Designing a minibinder against pdtaR

A methionine stands on a helix of the transcriptional regulatory protein pdtaR, with small alanines, other nonpolar residues and several acidic side chains nearby. This surface is the target for a 63-residue minibinder with two helices.

Target sequence: MSAEQNDTLLDGARVLVVEDEAAISMLLEDMLLDFGCTVVGPAARLATALEMARSETFEVAILDVNVAGEPIYPVAEAITERNLPIVFSTGYGGAGIREPFRDRPVVQKPFSQADLKRTLIAALAAARK

Starting binder: SPFFDTDEEALRELERQYEELVELRRRSGPLPEILELLRIVGQALVVVRRRIRRARARRRGGR

In silico complex, binder last:
Amino acid sequence: MSAEQNDTLLDGARVLVVEDEAAISMLLEDMLLDFGCTVVGPAARLATALEMARSETFEVAILDVNVAGEPIYPVAEAITERNLPIVFSTGYGGAGIREPFRDRPVVQKPFSQADLKRTLIAALAAARK
Amino acid sequence: SPFFDTDEEALRELERQYEELVELRRRSGPLPEILELLRIVGQALVVVRRRIRRARARRRGGR
Repeated sequence: MSAEQNDTLLDGARVLVVEDEAAISMLLEDMLLDFGCTVVGPAARLATALEMARSETFEVAILDVNVAGEPIYPVAEAITERNLPIVFSTGYGGAGIREPFRDRPVVQKPFSQADLKRTLIAALAAARK
Repeated sequence: SPFFDTDEEALRELERQYEELVELRRRSGPLPEILELLRIVGQALVVVRRRIRRARARRRGGR
């Protein structure tokens, strides 16, 4: 797949971001803007993330596996019910992802811009078939 | 932003966090997790400074 085709998939894509660390959230926003994406959120708390997951328009979500000490899985369930793709973000200690979500794409903090871009493109391409 | 009302507020808080991490490195040594947090917060400082500069340029150019 050419670099131009990859950029087209990301251009204008709305991305829900759930991340509770301000510095990491800011870096994600900067990378997503460089990809031509629109950021939905970011949400820093589980309750806010769940509300956005149910009500907002987006094409893919980047979900921290642990938000302010709480597991992300209710948010992941809500997004899955909408048939929208998920990319999980794992922390420096590398918490495992539980079933039924183990087959979802994962990026490990700290992200490289290339790894984030590749993973988002893969998730969007799979969702669009 | 769920973290800050303005980029200027973000800059101040990120600068505070950076200073705390520098002091922690001095007291505890260059532990890998401290060095990584310094890198992340340092990168966020670059981003927020750029946002502020771009906003100032748009204001001058948009008048």

All structures here are computed, and every verdict on binding comes from a prediction rather than a measurement. Each variant mutates the best design so far and is compared with it.

Does Ser28→Glu/Glu36→Thr improve recognition of the target?

Result: Yes, predicted recognition improves, and both mutations are carried forward. On the binder's second helix, Glu36 lies against the target's Tyr92 and Pro110, while the shorter, uncharged Thr keeps the Tyr92 contact. Position 28, on the first helix, makes no stable contact either way. Removing a charge beside two rings may help, but neither mutation is tested alone.

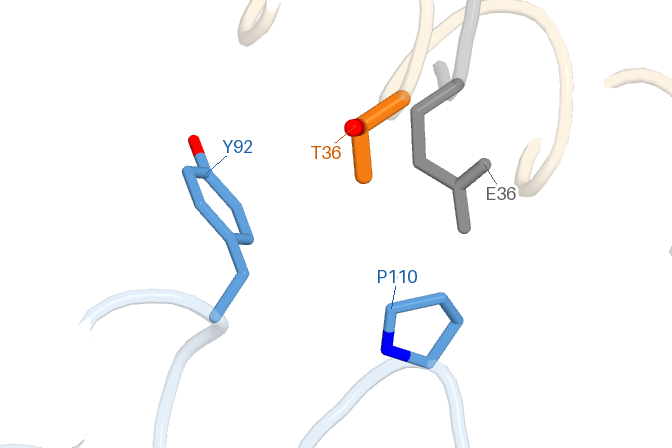
Glu36→Thr beside Tyr92 and Pro110, with the old side chain gray, the new one orange and target residues blue. These views use one predicted model apiece and draw its polar contacts as dashes; only those that persist from model to model count as bonds in the text.

After Phe3→Arg/Arg50→Asn, does binding go down?

Result: Yes, predicted binding drops sharply, and the binder cannot be placed reliably. Its loop residue Phe3 normally rests against the target's Asp20, Glu21, Ala22, Ser25 and Ala44, and its second-helix Arg50 forms a salt bridge with target Asp30. Losing either the ring or the charge pair could be responsible.

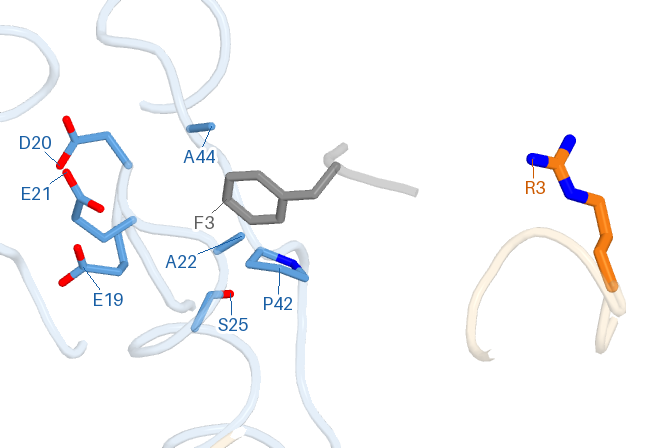
Phe3→Arg overlaid on the earlier pose, near target residues including Asp20, Glu21, Ala22, Ser25 and Ala44.

What would you expect from Ala10→Tyr/Val47→Phe?

Result: Expect much weaker binding, with no dependable bound structure. Ala10 on the binder's first helix only grazes target Met26, and Val47 on the second sits against target Asp30. Aromatic rings may be too bulky for one or both spaces.

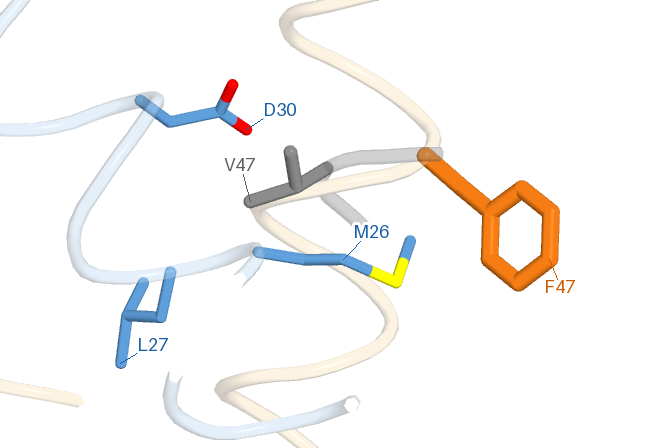
Val47→Phe with the target's Met26, Leu27 and Asp30.

What is your call on Leu37→Gln/Gln43→Glu: keep, cut or indifferent?

Result: Keep; predicted binding improves, so both second-helix mutations stay. Leu37 has no lasting contact, whereas Gln brushes target Glu21, where a polar amide may be more at home. Position 43 lies against target Leu27 before and after. These small differences do not clearly explain the gain.

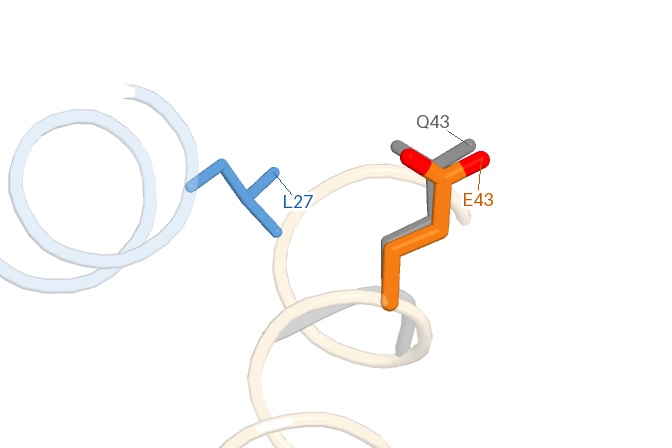
Gln43→Glu beside the target's Leu27.

How would you characterise the effect of Val48→Met?

Result: Strongly unfavourable; predicted binding suffers and the binder's placement becomes uncertain. Val48, on its second helix, meets target Met26. Both valine and methionine are nonpolar, so shape is the likely issue: a short, branched side chain seems to fit where a longer, flexible one does not.

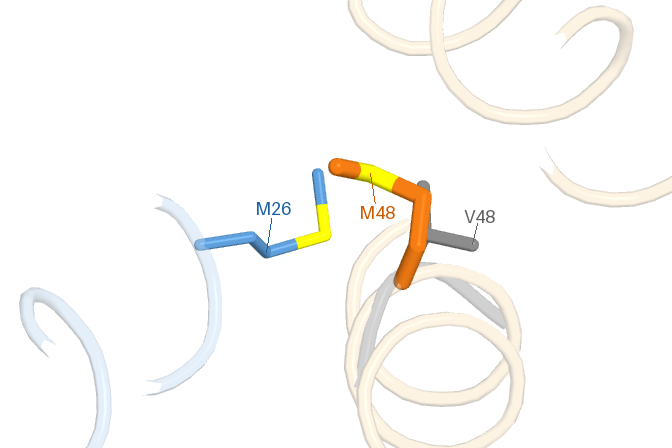
Val48→Met overlaid on the earlier pose, beside target Met26.

Pro2→Ser/Arg39→Glu would impair recognition. True?

Result: True, predicted recognition is badly impaired. The binder's loop residue Pro2 rests on the target's Pro42 and Ala44, contacts that Ser gives up. Second-helix position 39 still meets target Pro110 despite its reversed charge, while binder Val47 loses contact with target Met26. Lost nonpolar packing is a plausible cause.

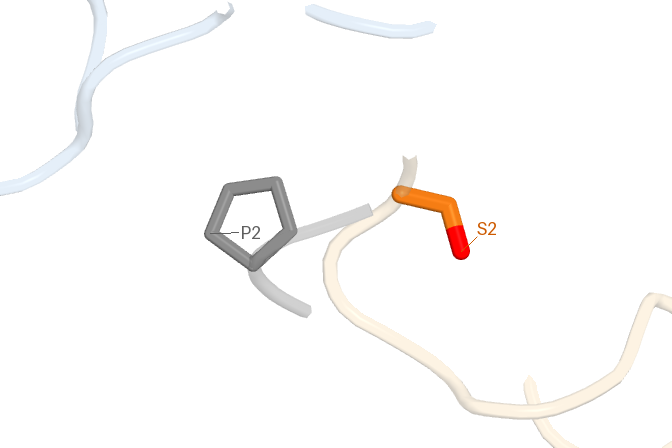
Pro2→Ser, with the old binder laid onto the new pose and no target residue close enough to draw.

Does Phe4→Leu/Thr36→Ile give better recognition?

Result: No, predicted recognition is far worse, and no clear binding arrangement emerges. In the best design so far, loop residue Phe4 covers target Ala22 and Thr36 now leans on target Pro110. Both replacements are nonpolar, which suggests that greasiness alone cannot satisfy these two positions.

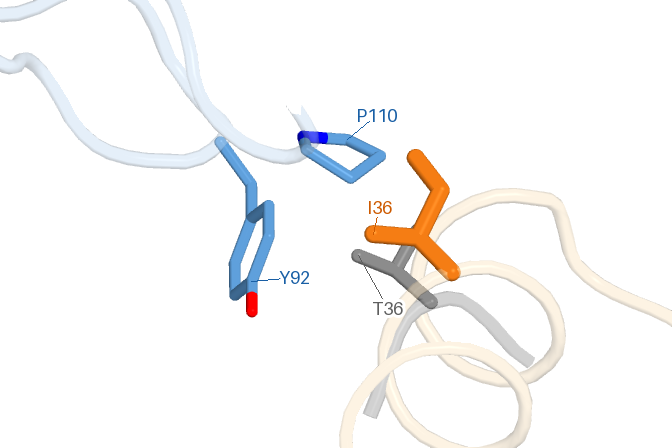
Thr36→Ile with the target's Tyr92 and Pro110.

With Phe3→Gln/Glu43→Val, does binding fall?

Result: Yes, it falls steeply in the prediction, leaving no trustworthy complex. Glutamine replaces the ring that spans the target's Asp20 to Ala22, Ser25 and Ala44, and valine shortens the side chain facing target Leu27. The missing ring is a reasonable suspect, though valine may contribute.

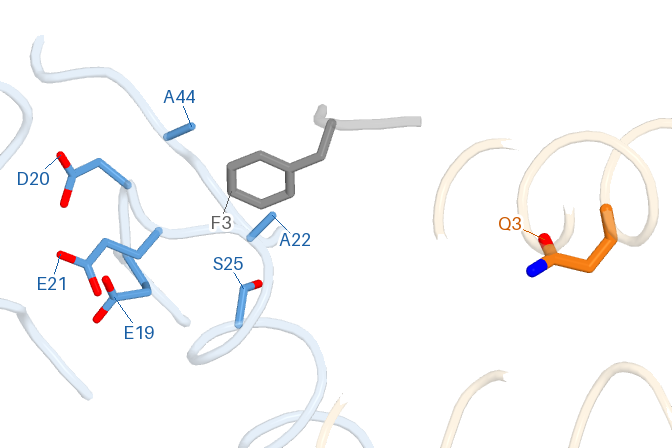
Phe3→Gln overlaid on the earlier pose, near the target's Glu19 to Ala22, Ser25 and Ala44.

What should happen if Gly61→Arg is applied?

Result: Expect roughly unchanged binding; the mutation is not retained. Neither residue engages the target from this position in the binder's tail. Binder Pro32 loses a contact with target Tyr92, apparently at little cost.

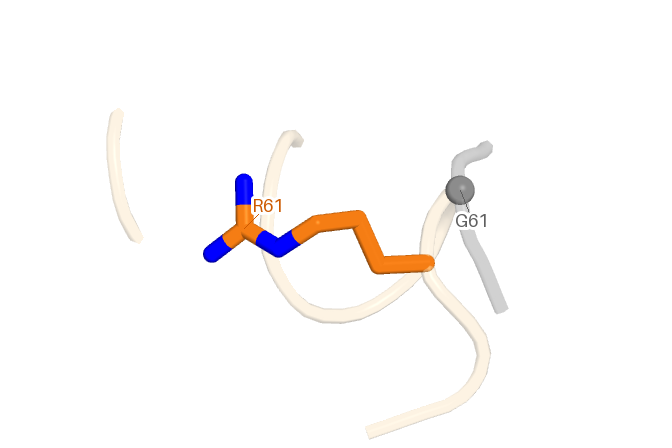
Gly61→Arg, with no target residue near enough to show.

Keep, cut or indifferent: Pro2→Leu/Arg39→Ala?

Result: Cut; predicted binding worsens. Leucine preserves the loop's contacts with the target's Pro42 and Ala44 and adds Ala43, but alanine at position 39 no longer reaches target Pro110. That loss may outweigh the added contact, or the loop may benefit from proline's rigidity.

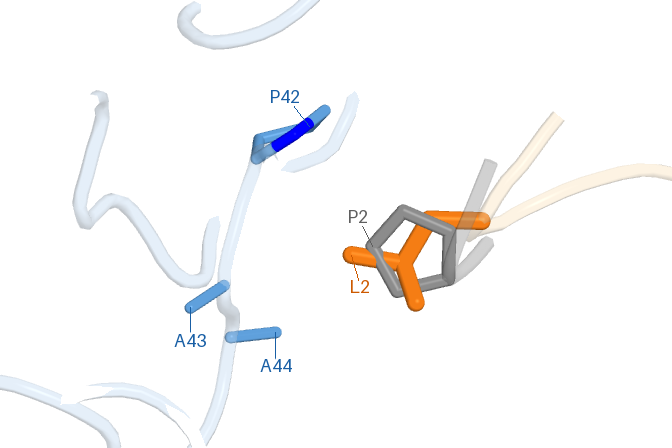
Pro2→Leu with the target's Pro42, Ala43 and Ala44.

What is the effect of Gln37→Glu on binding?

Result: Very unfavourable; predicted binding suffers greatly. The neutral amide that skims target Glu21 becomes a negative carboxylate close to that same acidic residue. Size hardly changes, so repulsion between like charges is the likely explanation.

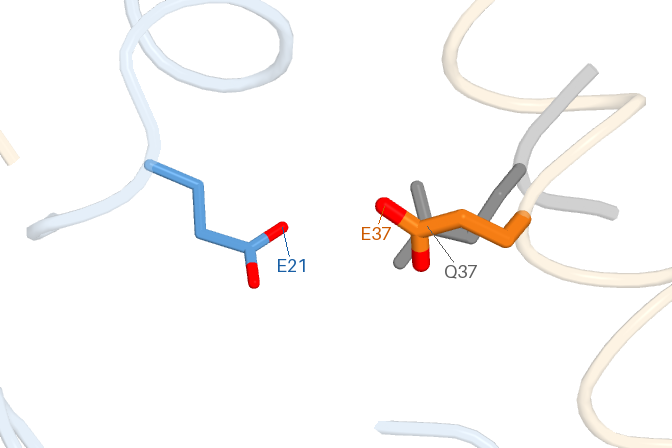
Gln37→Glu beside the target's Glu21.

Is it true that Thr36→Trp/Arg51→Phe would impair recognition?

Result: True, and severely so in the model, which finds no convincing placement. On the binder's second helix, Thr36 contacts target Pro110, while Arg51 lightly touches the target's Met26 and Glu29. Tryptophan may crowd the proline, and phenylalanine removes a positive charge near an acidic patch.

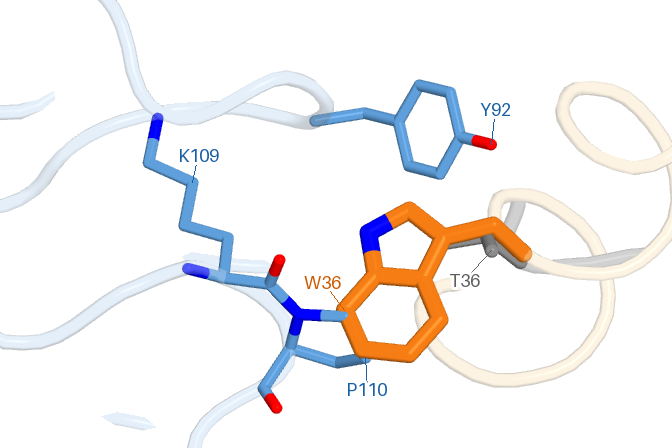
Thr36→Trp overlaid on the earlier pose, with the target's Tyr92, Lys109 and Pro110.

Is recognition improved by Leu14→Val/Val41→Phe?

Result: No, predicted recognition worsens greatly, and the bound geometry is uncertain. The binder's first-helix Leu14 sits against the target's Ala23 and Met26, and its second-helix Val41 just reaches the same alanine. Shortening one may leave a gap, while enlarging the other may push the surfaces apart.

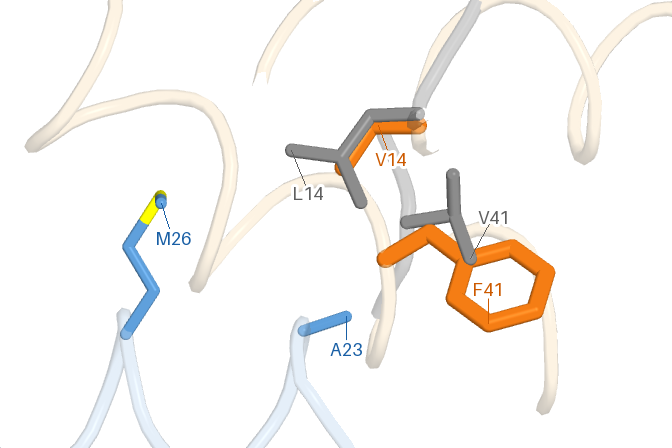
Leu14→Val/Val41→Phe overlaid on the earlier pose, with the target's Ala23 and Met26.

Does binding go down after Leu14→Phe?

Result: No, predicted binding goes up, and the mutation is carried forward. Phenylalanine retains leucine's contacts with the target's Ala23 and Met26 and extends to Ala22. The small alanines probably leave room for a broad, flat ring to cover more nonpolar surface.

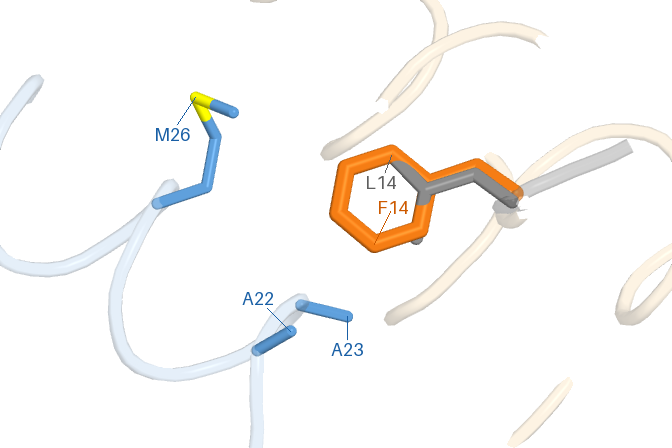
Leu14→Phe with the target's Ala22, Ala23 and Met26.

What would you anticipate from Glu13→Tyr/Arg39→Glu?

Result: Expect about the same binding, so neither mutation is adopted. First-helix position 13 gains a faint contact with target Ala22, and position 39 only skims target Pro110 with either charge. This hints that Pro2→Ser drove the loss when paired with Arg39→Glu, although the surrounding sequence differs.

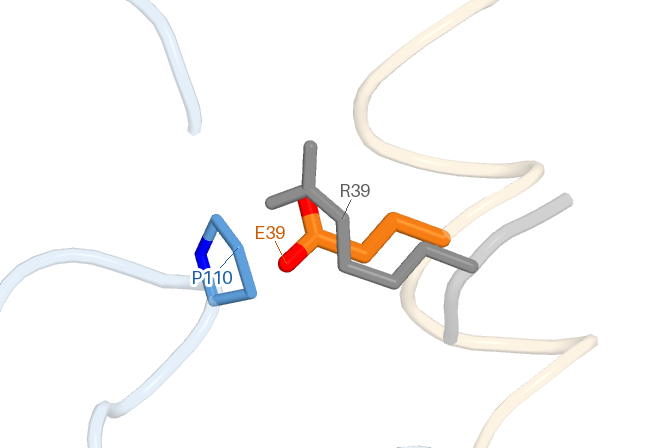
Arg39→Glu beside the target's Pro110.

Is Phe14→Trp/Arg51→Glu one to keep, cut or treat as indifferent?

Result: Cut; predicted binding is far weaker, with no reliable docking. Binder Phe14 covers the target's Ala22, Ala23 and Met26, and Arg51 also rests on that methionine. Tryptophan may overfill the space, and the new glutamate may be repelled by target Glu29.

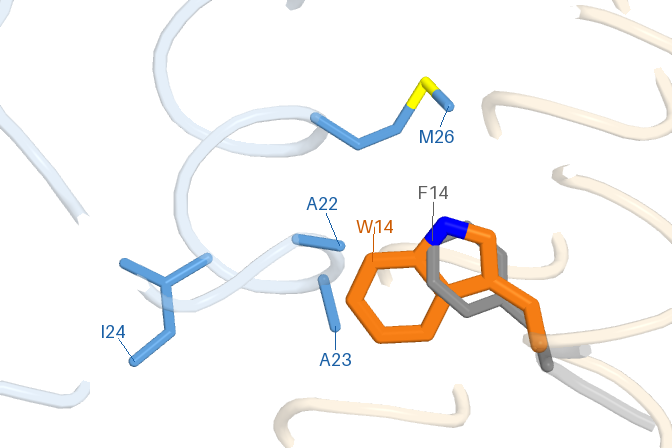
Phe14→Trp overlaid on the earlier pose, with the target's Ala22, Ala23, Ile24 and Met26.

How would you describe the effect of Phe3→Lys?

Result: Highly unfavourable; predicted binding suffers and no well-defined complex remains. This mutation isolates the ring lying against the target's Asp20, Glu21, Ala22, Ser25 and Ala44. A positive charge might seem suited to those acids, but broad packing appears to matter more, consistent with the arginine and glutamine variants.

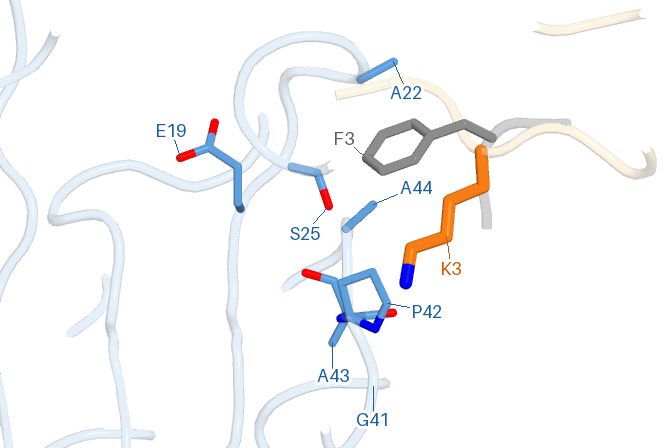
Phe3→Lys overlaid on the earlier pose, near target residues including Glu19, Ala22, Ser25 and Ala44.

Phe14→Arg/Arg50→Asn would weaken recognition. True?

Result: True, predicted recognition is much poorer, and the binder has no assured position. Arginine puts a charge where the ring meets the target's nonpolar Ala22, Ala23 and Met26, and neutral asparagine cannot preserve the salt bridge to target Asp30. Either could account for the loss.

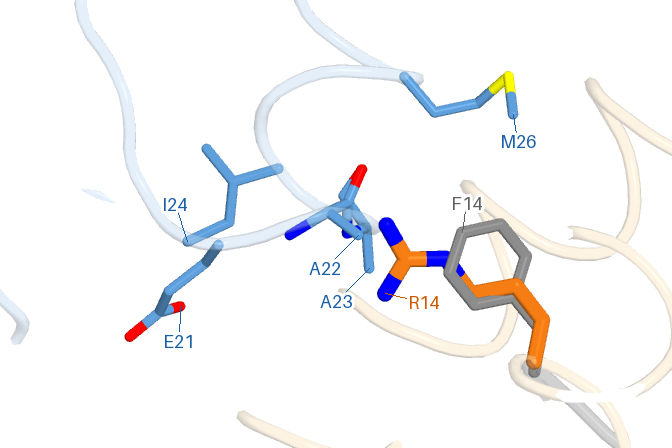
Phe14→Arg overlaid on the earlier pose, with the target's Glu21 to Ile24 and Met26.

The best design overall carries Leu14→Phe/Ser28→Glu/Glu36→Thr/Leu37→Gln/Gln43→Glu. It is predicted to bind far better than the start, with a confidently modelled interface.

Final binder: SPFFDTDEEALREFERQYEELVELRRREGPLPEILTQLRIVGEALVVVRRRIRRARARRRGGR

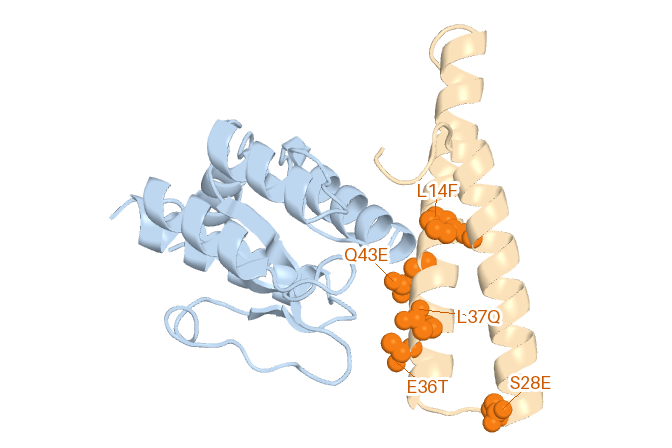
The final complex, with the target pale blue, the binder pale orange and side chains that differ from the start as orange spheres.

The predictions favour closely fitted nonpolar cover over the target's Ala22, Ala23 and Met26. On the binder, the clearest preferences are phenylalanine at positions 3 and 14 and compact valine at 48. Binder Pro2, Phe4, Ile40, Ala44 and Val47 extend the packing, with Arg51 against target Met26 and Arg50 paired with target Asp30, though none is tested alone. Binder Thr36 by target Pro110 and Glu43 by target Leu27 are favoured only as parts of paired mutations.

The predictions argue against trading the binder's Phe3 for a polar or charged residue, lengthening its Val48 to methionine, or placing an acid at position 37 beside target Glu21. More tentatively, they favour keeping bulky rings out of binder positions 10, 36, 41 and 47.